Designing a minibinder against a DUF4097 domain-containing protein

The target, a DUF4097 domain-containing protein from an Acidobacteriota bacterium: MNGPITLTNIHNGHVEISSVGGEVVLNSVSGPLVSVTSTSGKIHYDGDFGTGGDYKLTSHTGDIEAIIPADASFDVIAKSMRGDVQNDFPLQPKKHITFVPEKGRSFVGTAGKAASSVLLRTVSGKIRLKKR

The starting binder: GDDDLRDLKPDQIYVRINQTATSLDVIVILSAALFDDDDDPEKTIRKGNLTFTFKYKEGGPNHVKLTVPSTDANVSVTLERKDGKLRLTIRIN

This is the structural model for those sequences.
Amino acid sequence: MNGPITLTNIHNGHVEISSVGGEVVLNSVSGPLVSVTSTSGKIHYDGDFGTGGDYKLTSHTGDIEAIIPADASFDVIAKSMRGDVQNDFPLQPKKHITFVPEKGRSFVGTAGKAASSVLLRTVSGKIRLKKR
Amino acid sequence: GDDDLRDLKPDQIYVRINQTATSLDVIVILSAALFDDDDDPEKTIRKGNLTFTFKYKEGGPNHVKLTVPSTDANVSVTLERKDGKLRLTIRIN
């Protein structure tokens, strides 16, 4: 079963998704916990990283795309081991970083007040953090 | 208490989905804060839960879609097969 998984309009949610091959689409889905683990399907998040939650979108070979309002507030760590990363947000540096970002493979920092914690990680997919 | 579904407004939604090439497990729990027994002098906020569990091996749905409206209403969960496909639908009535 490698069909797509779509969740829409879930607020104050505790969401855990594990999928091998289906695309995972989250539209207006917010925490306190949102966790997606995929092997090869694309992960698409269109929301605001709201409610001070913990957002983890991870894949092995799948691409990760997040489309977020320009005024969103979050602390982000994003890394692809072999794929490219792209970030549209002006990020303030974190005061204590325990790994050294590779050029073009990661971005780390704070948008706004770091109200939420965001982890975007893939091994070979691309990561796109876009402004809406 | 008297828990009418029309009075149930979910304030927390738990969703767990585990999908492999051959299996699909879905758990949805809708939680609401309710006052039970309004006449009880020991009244407390009590949570009511509505739990849906679906397990498939082979022949499960081609698409898992979950949408929860934000308005007050009765909540229904439907799983149906149509034209060889299964559809999970959560509706507010």
């Amino acid at each position: 079963m490698n069909g797509p998984i779509t969740l829409t309009n879930i607020h104050n949610g505790h969401v855990e998704i594990s999928s091998v091959g289906g695309e995972v689409v989250l539209n207006s889905v917010s925490g306190p916990l949102v966790s997606v683990t995929s092997t090869s399907g694309k992960i698409h998040y269109d929301g605001d990283f709201g409610t001070g939650g913990d957002y983890k979108l991870t894949s092995h070979t799948g691409d990760i795309e997040a489309i977020i309002p320009a005024d969103a507030s979050f602390d982000v760590i994003a890394k692809s081991m072999r794929g490219d990363v792209q970030n549209d947000f002006p990020l303030q540096p974190k005061k204590h970083i325990t790994f050294v970002p590779e050029k073009g493979r990661s971005f780390v920092g704070t948008a706004g007040k770091a109200a939420s914690s965001v982890l975007l990680r893939t091994v070979s997919g691309k990561i796109r953090l876009k402004k809406r | 208490g008297d828990d009418d579904l029309r009075d149930l407004k979910p304030d927390q939604i738990y969703v767990r989905i585990n999908q492999t090439a051959t299996s699909l497990d879905v758990i949805v729990i809708l939680s609401a804060a309710l006052f039970d027994d309004d006449d009880d002098p020991e009244k407390t906020i009590r949570k009511g839960n509505l739990t849906f569990t679906f397990k498939y091996k082979e022949g499960g749905p081609n698409h898992v879609k979950l949408t929860v409206p934000s308005t007050d209403a009765n909540v229904s969960v439907t799983l149906e097969r149509k034209d060889g496909k299964l559809r999970l639908t959560i509706r507010i009535n």

Every structure here is a model, and every binding outcome is a prediction drawn from it, not a measurement.

Carrying I17K/Q19D, the binder is probably far weaker than the starting design, which stays the current lead. Binder I17 lies against target I5 and I17, and binder Q19 hydrogen-bonds to target G3 and S19. The variant has no reliable pose, plausibly because burying charge near those isoleucines is costly.

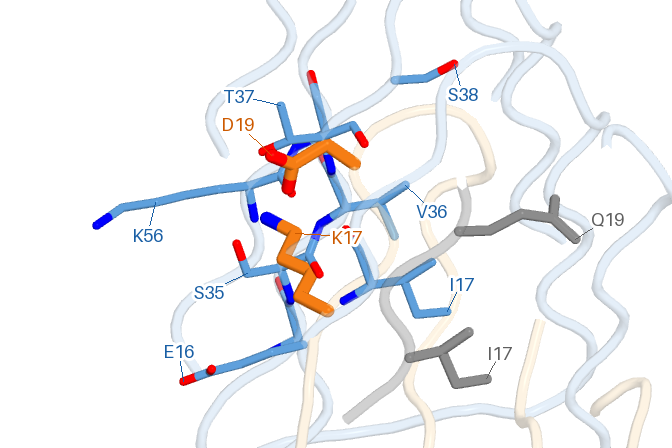
I17K/Q19D overlaid on the earlier pose near target E16, I17 and V36, with old side chains gray, new ones orange and target residues blue. Only one of the repeated predictions is pictured each time, with dashes for its possible hydrogen bonds; the description keeps to bonds found in a majority of the models.

With A21V/L24R/V64Q, the binder is predicted to grip the target much less well. In the current lead, A21 makes a backbone bond to target M1, L24 grazes M1, and V64 rests on target I5. No dependable pose emerges. Replacing greasy side chains with polar ones may hurt, but the substitutions cannot be separated.

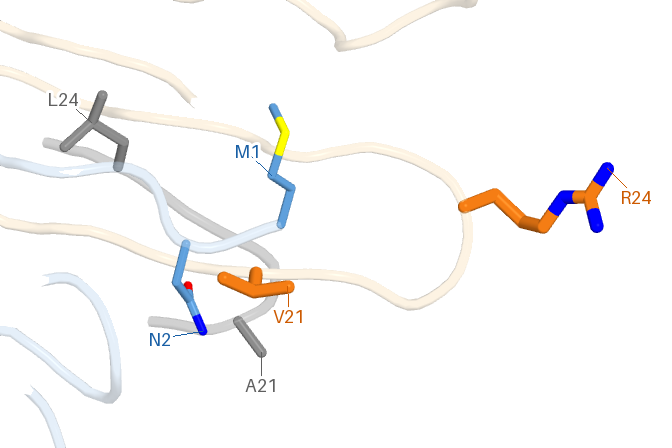
A21V and L24R beside target M1 and N2.

Swapped into the current lead, Y14F/S23D/L24F impairs predicted binding. Binder Y14 sits against target H14, while S23 and L24 only brush target M1. The model cannot place this variant with confidence, and those modest contacts do not say why.

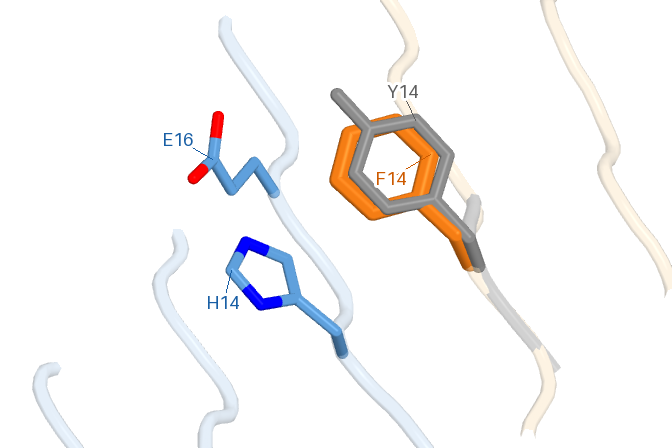
Y14F beside target H14 and E16.

Against the current lead, V15Q/L66I loses on predicted affinity, and its pose is uncertain. Binder V15 meets target V15, and binder L66 covers target L7 and I10. An amide probably suits this nonpolar patch poorly, though the branching of isoleucine could also matter.

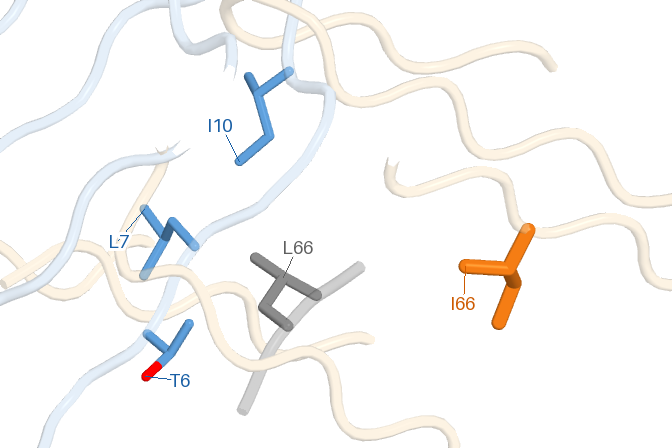
L66I overlaid on the earlier pose, with target T6, L7 and I10.

V15F/V64A makes predicted binding no different. F15 keeps its backbone bonds to target H14 and E16 but leans on I10 instead of V15, while A64 lets go of the target. The pose shifts, and binder L86 and L88 pair with target G3 and P4, perhaps offsetting the loss.

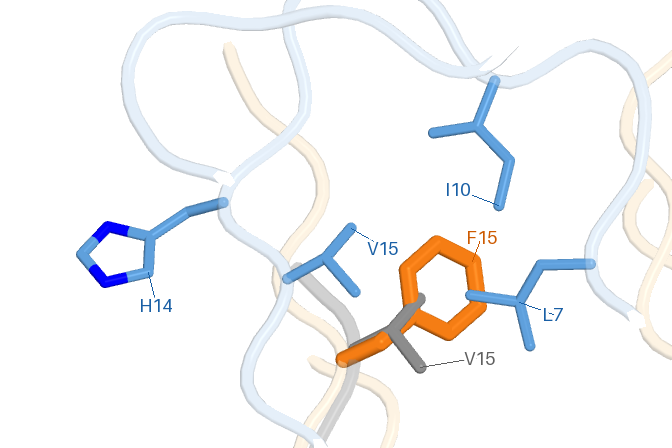
V15F among target L7, I10, H14 and V15.

With Y14R, the binder may well bind just as before. The arginine lies against target H14 as the tyrosine does, so this position seems not to need an aromatic ring.

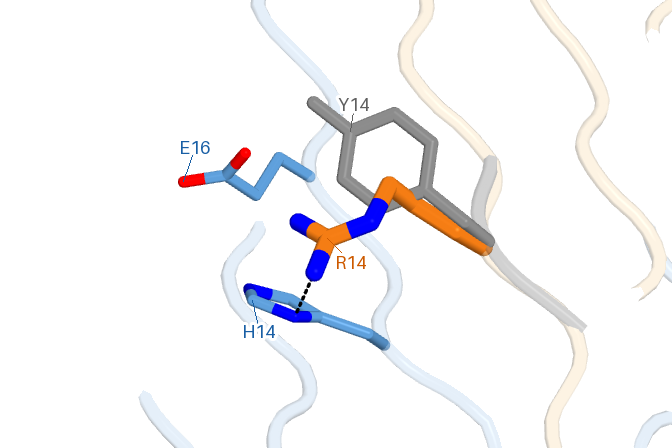
Y14R next to target H14 and E16.

Carrying Y56K/H63G, the binder is probably about as strong as the current lead. K56 keeps the tyrosine's contact with target M1. G63 gives up the histidine's packing on target P4 and its hydrogen bond to T6, which suggests that neither contributes much.

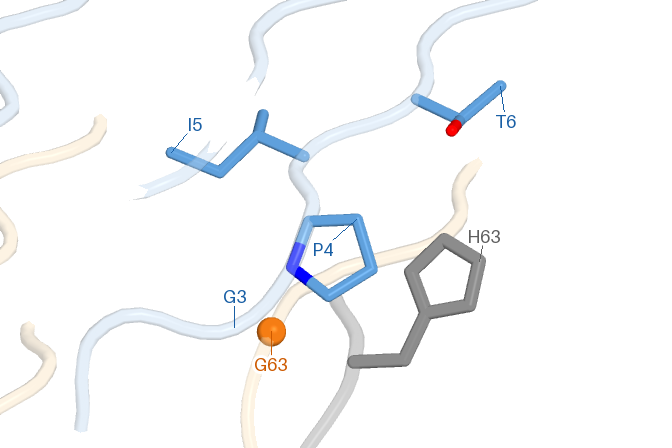
H63G alongside target G3, P4, I5 and T6.

With K65E, the binder is expected to grip the target better, and this variant becomes the current lead. K65 only skims target T6, and E65 makes no lasting contact, so the effect looks indirect. Binder H63 and V64 release target P4, while R87 and L88 engage it and L86 meets target M1.

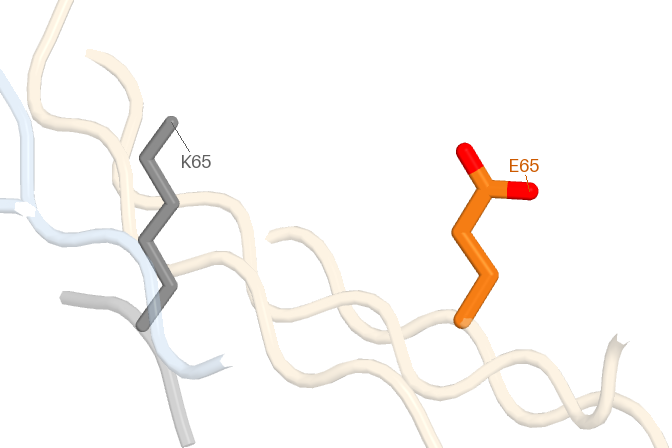
K65E, with the earlier binder overlaid on the new pose and no target residue near enough to draw.

Introduced into the current lead, K43I/R46K boosts predicted binding and is carried forward. Neither position, both in the binder's third strand, holds a steady target contact before or after. The pose moves, bringing binder V15 onto target L7 and rearranging the hydrogen bonds of Q19, but no direct contact explains the gain.

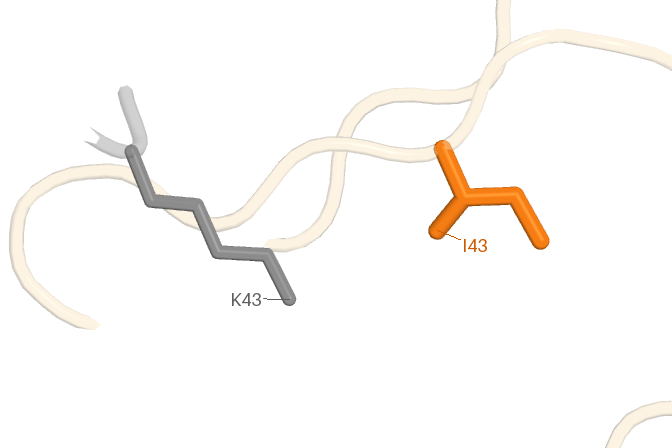
K43I, with the earlier binder overlaid on the new pose and the target too distant to draw.

Against the current lead, I17K/T22L loses heavily on predicted affinity and has no trustworthy pose. T22 hardly reaches target M1, whereas binder I17 nestles against target I5 and I17. Both variants containing I17K fare very badly, which points to lysine at this hydrophobic site, although it is never tested alone.

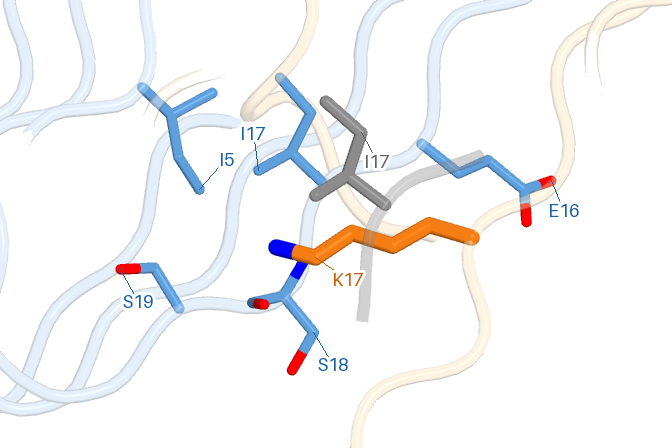
I17K overlaid on the earlier pose, with target I5, I17 and S19.

Q19E/T44I makes predicted binding stronger, giving a new current lead. E19 retains the glutamine's packing on target M1 and I5 and its hydrogen bonds to S19 and the V20 backbone, but drops those to the M1 and G3 backbone. Position 44, previously out of contact, now pairs with the backbone of target T8. The pose shifts, with binder L24 reaching target I5 and E42 bonding to N9. Isoleucine favors strand structure and may help this pairing, but either substitution could be responsible.

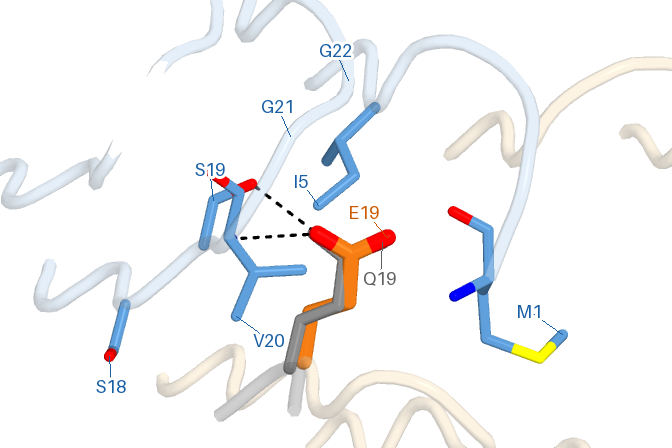
Q19E with target M1, I5, S19 and V20.

With E19S/T20F/L24E, the binder may well bind far less avidly, and no convincing pose is found. E19 and L24 both cover target I5 in the current lead, and T20 bonds to the M1 backbone. Serine is probably too short to cover I5, while glutamate at 24 would put charge against it.

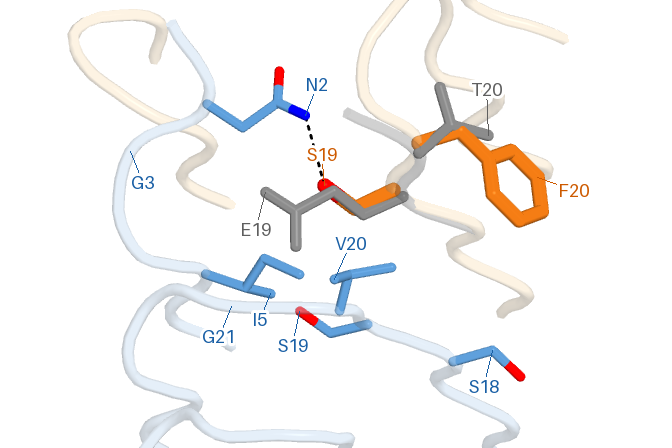
E19S and T20F near target G3, I5, S19 and V20.

Carrying R16E/P41H/E42L, the binder is probably no different in strength. Position 16 just grazes target E16 with either charge, and H41 loses the proline's faint touch on target N9. L42 keeps the bond to N9, which uses the binder's backbone and so need not depend on the side chain.

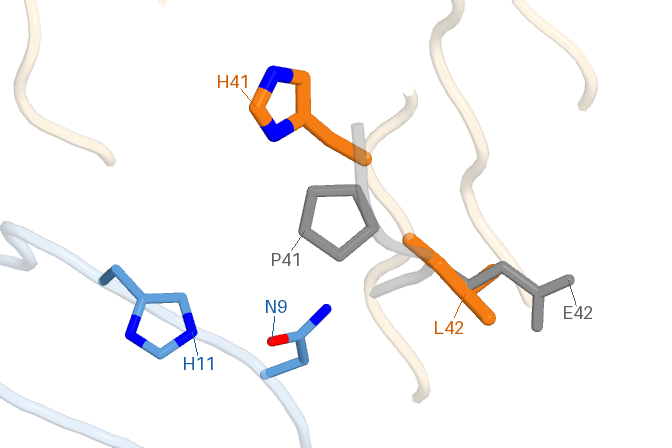
P41H and E42L near target N9 and H11.

With I13L/Y14K/N18E, the binder grips the target worse in the prediction. L13 preserves the contact with target I10, K14 stays on H14 and adds a salt bridge to target E16, and position 18 remains marginal. However, binder V15 loses its packing on target I10 and V15. An exposed salt bridge may be poor compensation for that hydrophobic contact.

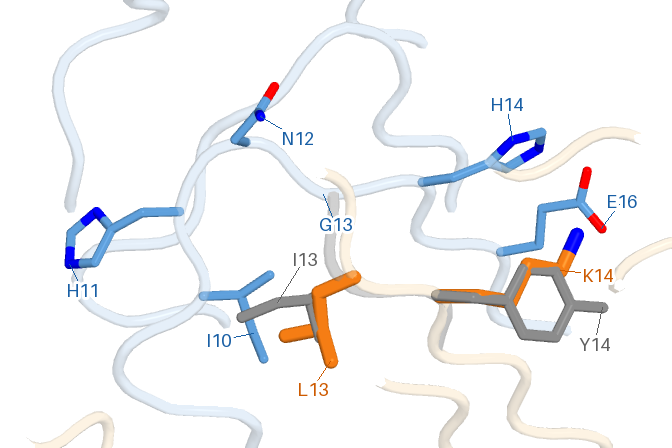
I13L and Y14K with target I10, H14 and E16.

Swapped into the current lead, D39N/K47Y/T71A improves modeled binding, and all three substitutions are kept. Positions 39 and 71 stay clear of the target. K47 lies on target M1 and bonds to the M1 and G3 backbone; Y47 spreads across M1, G3 and I5 and bonds to the N2 and G3 backbone. A ring bearing a hydroxyl suits this mix of greasy side chains and open backbone, making K47Y the likeliest contributor, though it is not isolated.

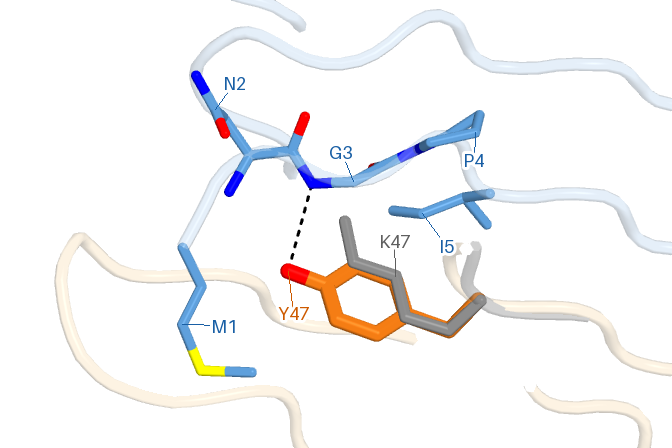
K47Y beside target M1, N2, G3, P4 and I5.

Against the current lead, E19R/L24I ties on predicted affinity. R19 keeps the packing on target M1 and I5 and reaches further, bonding to the backbone of G21, G22 and E23. I24 holds I5 and adds M1. Meanwhile binder Y47 loses I5 and its bond to G3, so the gains and losses may cancel.

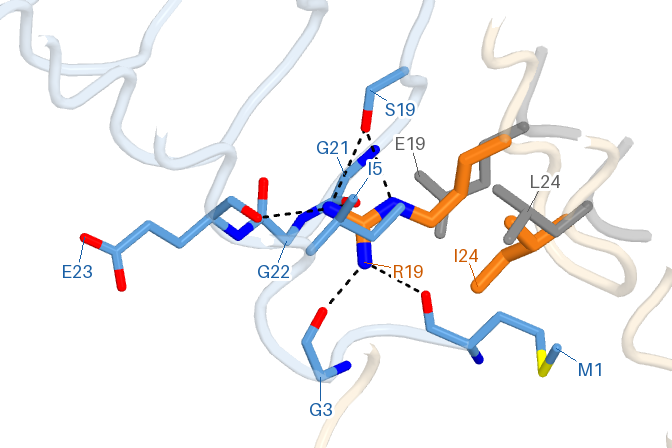
E19R and L24I with target M1, I5, S19 and G21 to E23.

L24Q makes predicted binding weaker. The leucine rests on target I5, whereas the glutamine finds no stable contact. Binder V15 also slips off target I10 and V15, and A21 loses its backbone bond to M1. This lone substitution suggests that a nonpolar side chain at 24 helps seat the wider interface.

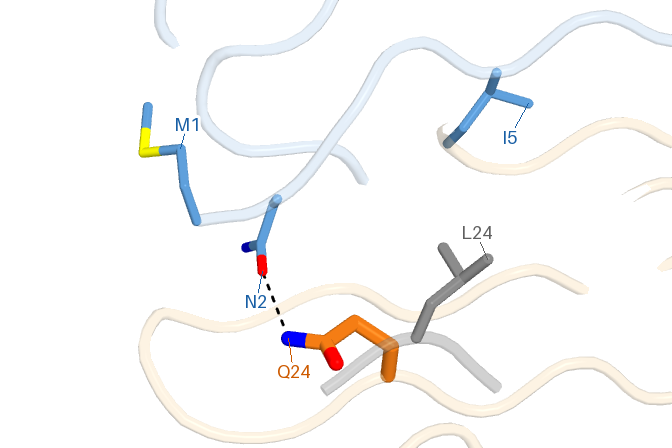
L24Q near target M1, N2 and I5.

With V15P/T20D, the binder may well bind much less avidly, and its pose cannot be settled. T20 is peripheral, but binder V15 touches target L7, I10 and V15 and pairs with the backbone of H14 and E16. Proline lacks the amide hydrogen for that pairing and probably distorts the strand.

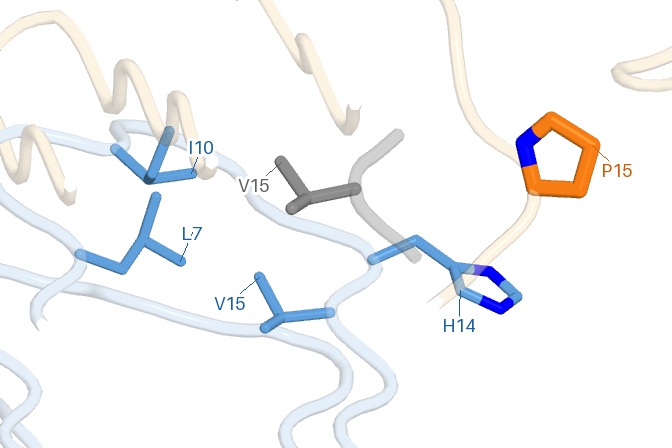
V15P overlaid on the earlier pose, with target L7, I10, H14 and V15.

Carrying N18Q/I45T, the binder is probably far weaker than the current lead. Position 18 only skims target S18 either way. I45 sits against target L7, but T45 merely brushes P4 and I5 in a shifted pose, and binder V15 loses L7 and I10. The smaller, more polar threonine likely undermines this hydrophobic cluster.

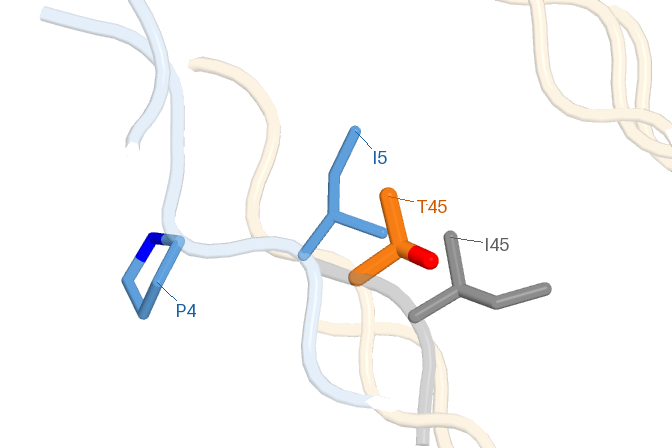
I45T near target P4 and I5, with the earlier binder overlaid on the new pose.

The best design overall carries Q19E/D39N/K43I/T44I/R46K/K47Y/K65E/T71A. It has a confidently modeled interface and is predicted to bind far better than the starting binder.

Its sequence: GDDDLRDLKPDQIYVRINETATSLDVIVILSAALFDDDNDPEIIIKYGNLTFTFKYKEGGPNHVELTVPSADANVSVTLERKDGKLRLTIRIN

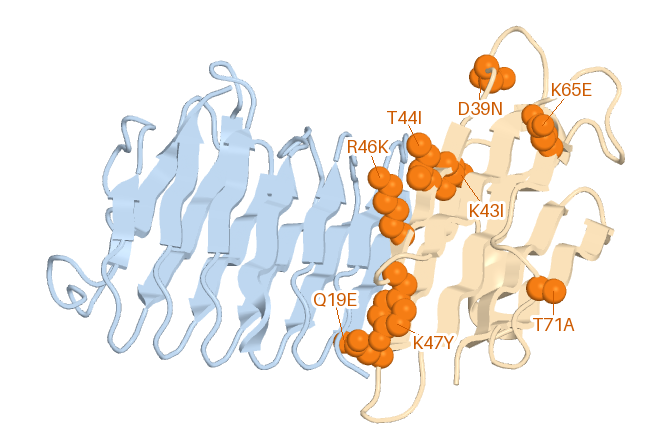
The final complex, with the target pale blue, the binder pale orange and the substituted side chains as orange spheres.

The predictions favor a binder that pairs a strand with each of two target strands and packs hydrophobic side chains between them. Binder residues 13 to 19 run along target N12 to S18, and residues 42 to 48 along target N9 to P4. Within that frame, the favored side chains are nonpolar: I13 and I43 on target I10, V15 on L7, I10 and V15, I17 on I5 and I17, L24 on I5, and I45 on L7.

Near the target's N-terminus, the models favor side chains that both pack and hydrogen-bond: tyrosine at binder position 47, and a long polar residue such as glutamate or arginine at 19. Positions 14, 16 and 42 look more tolerant. The predictions argue against polar or charged residues at 15, 17, 24 and 45, short side chains at 19, and proline in a pairing strand, though of these only L24Q is tested alone. Extra hydrogen bonds or salt bridges bring no predicted gain in the variants where hydrophobic packing slips.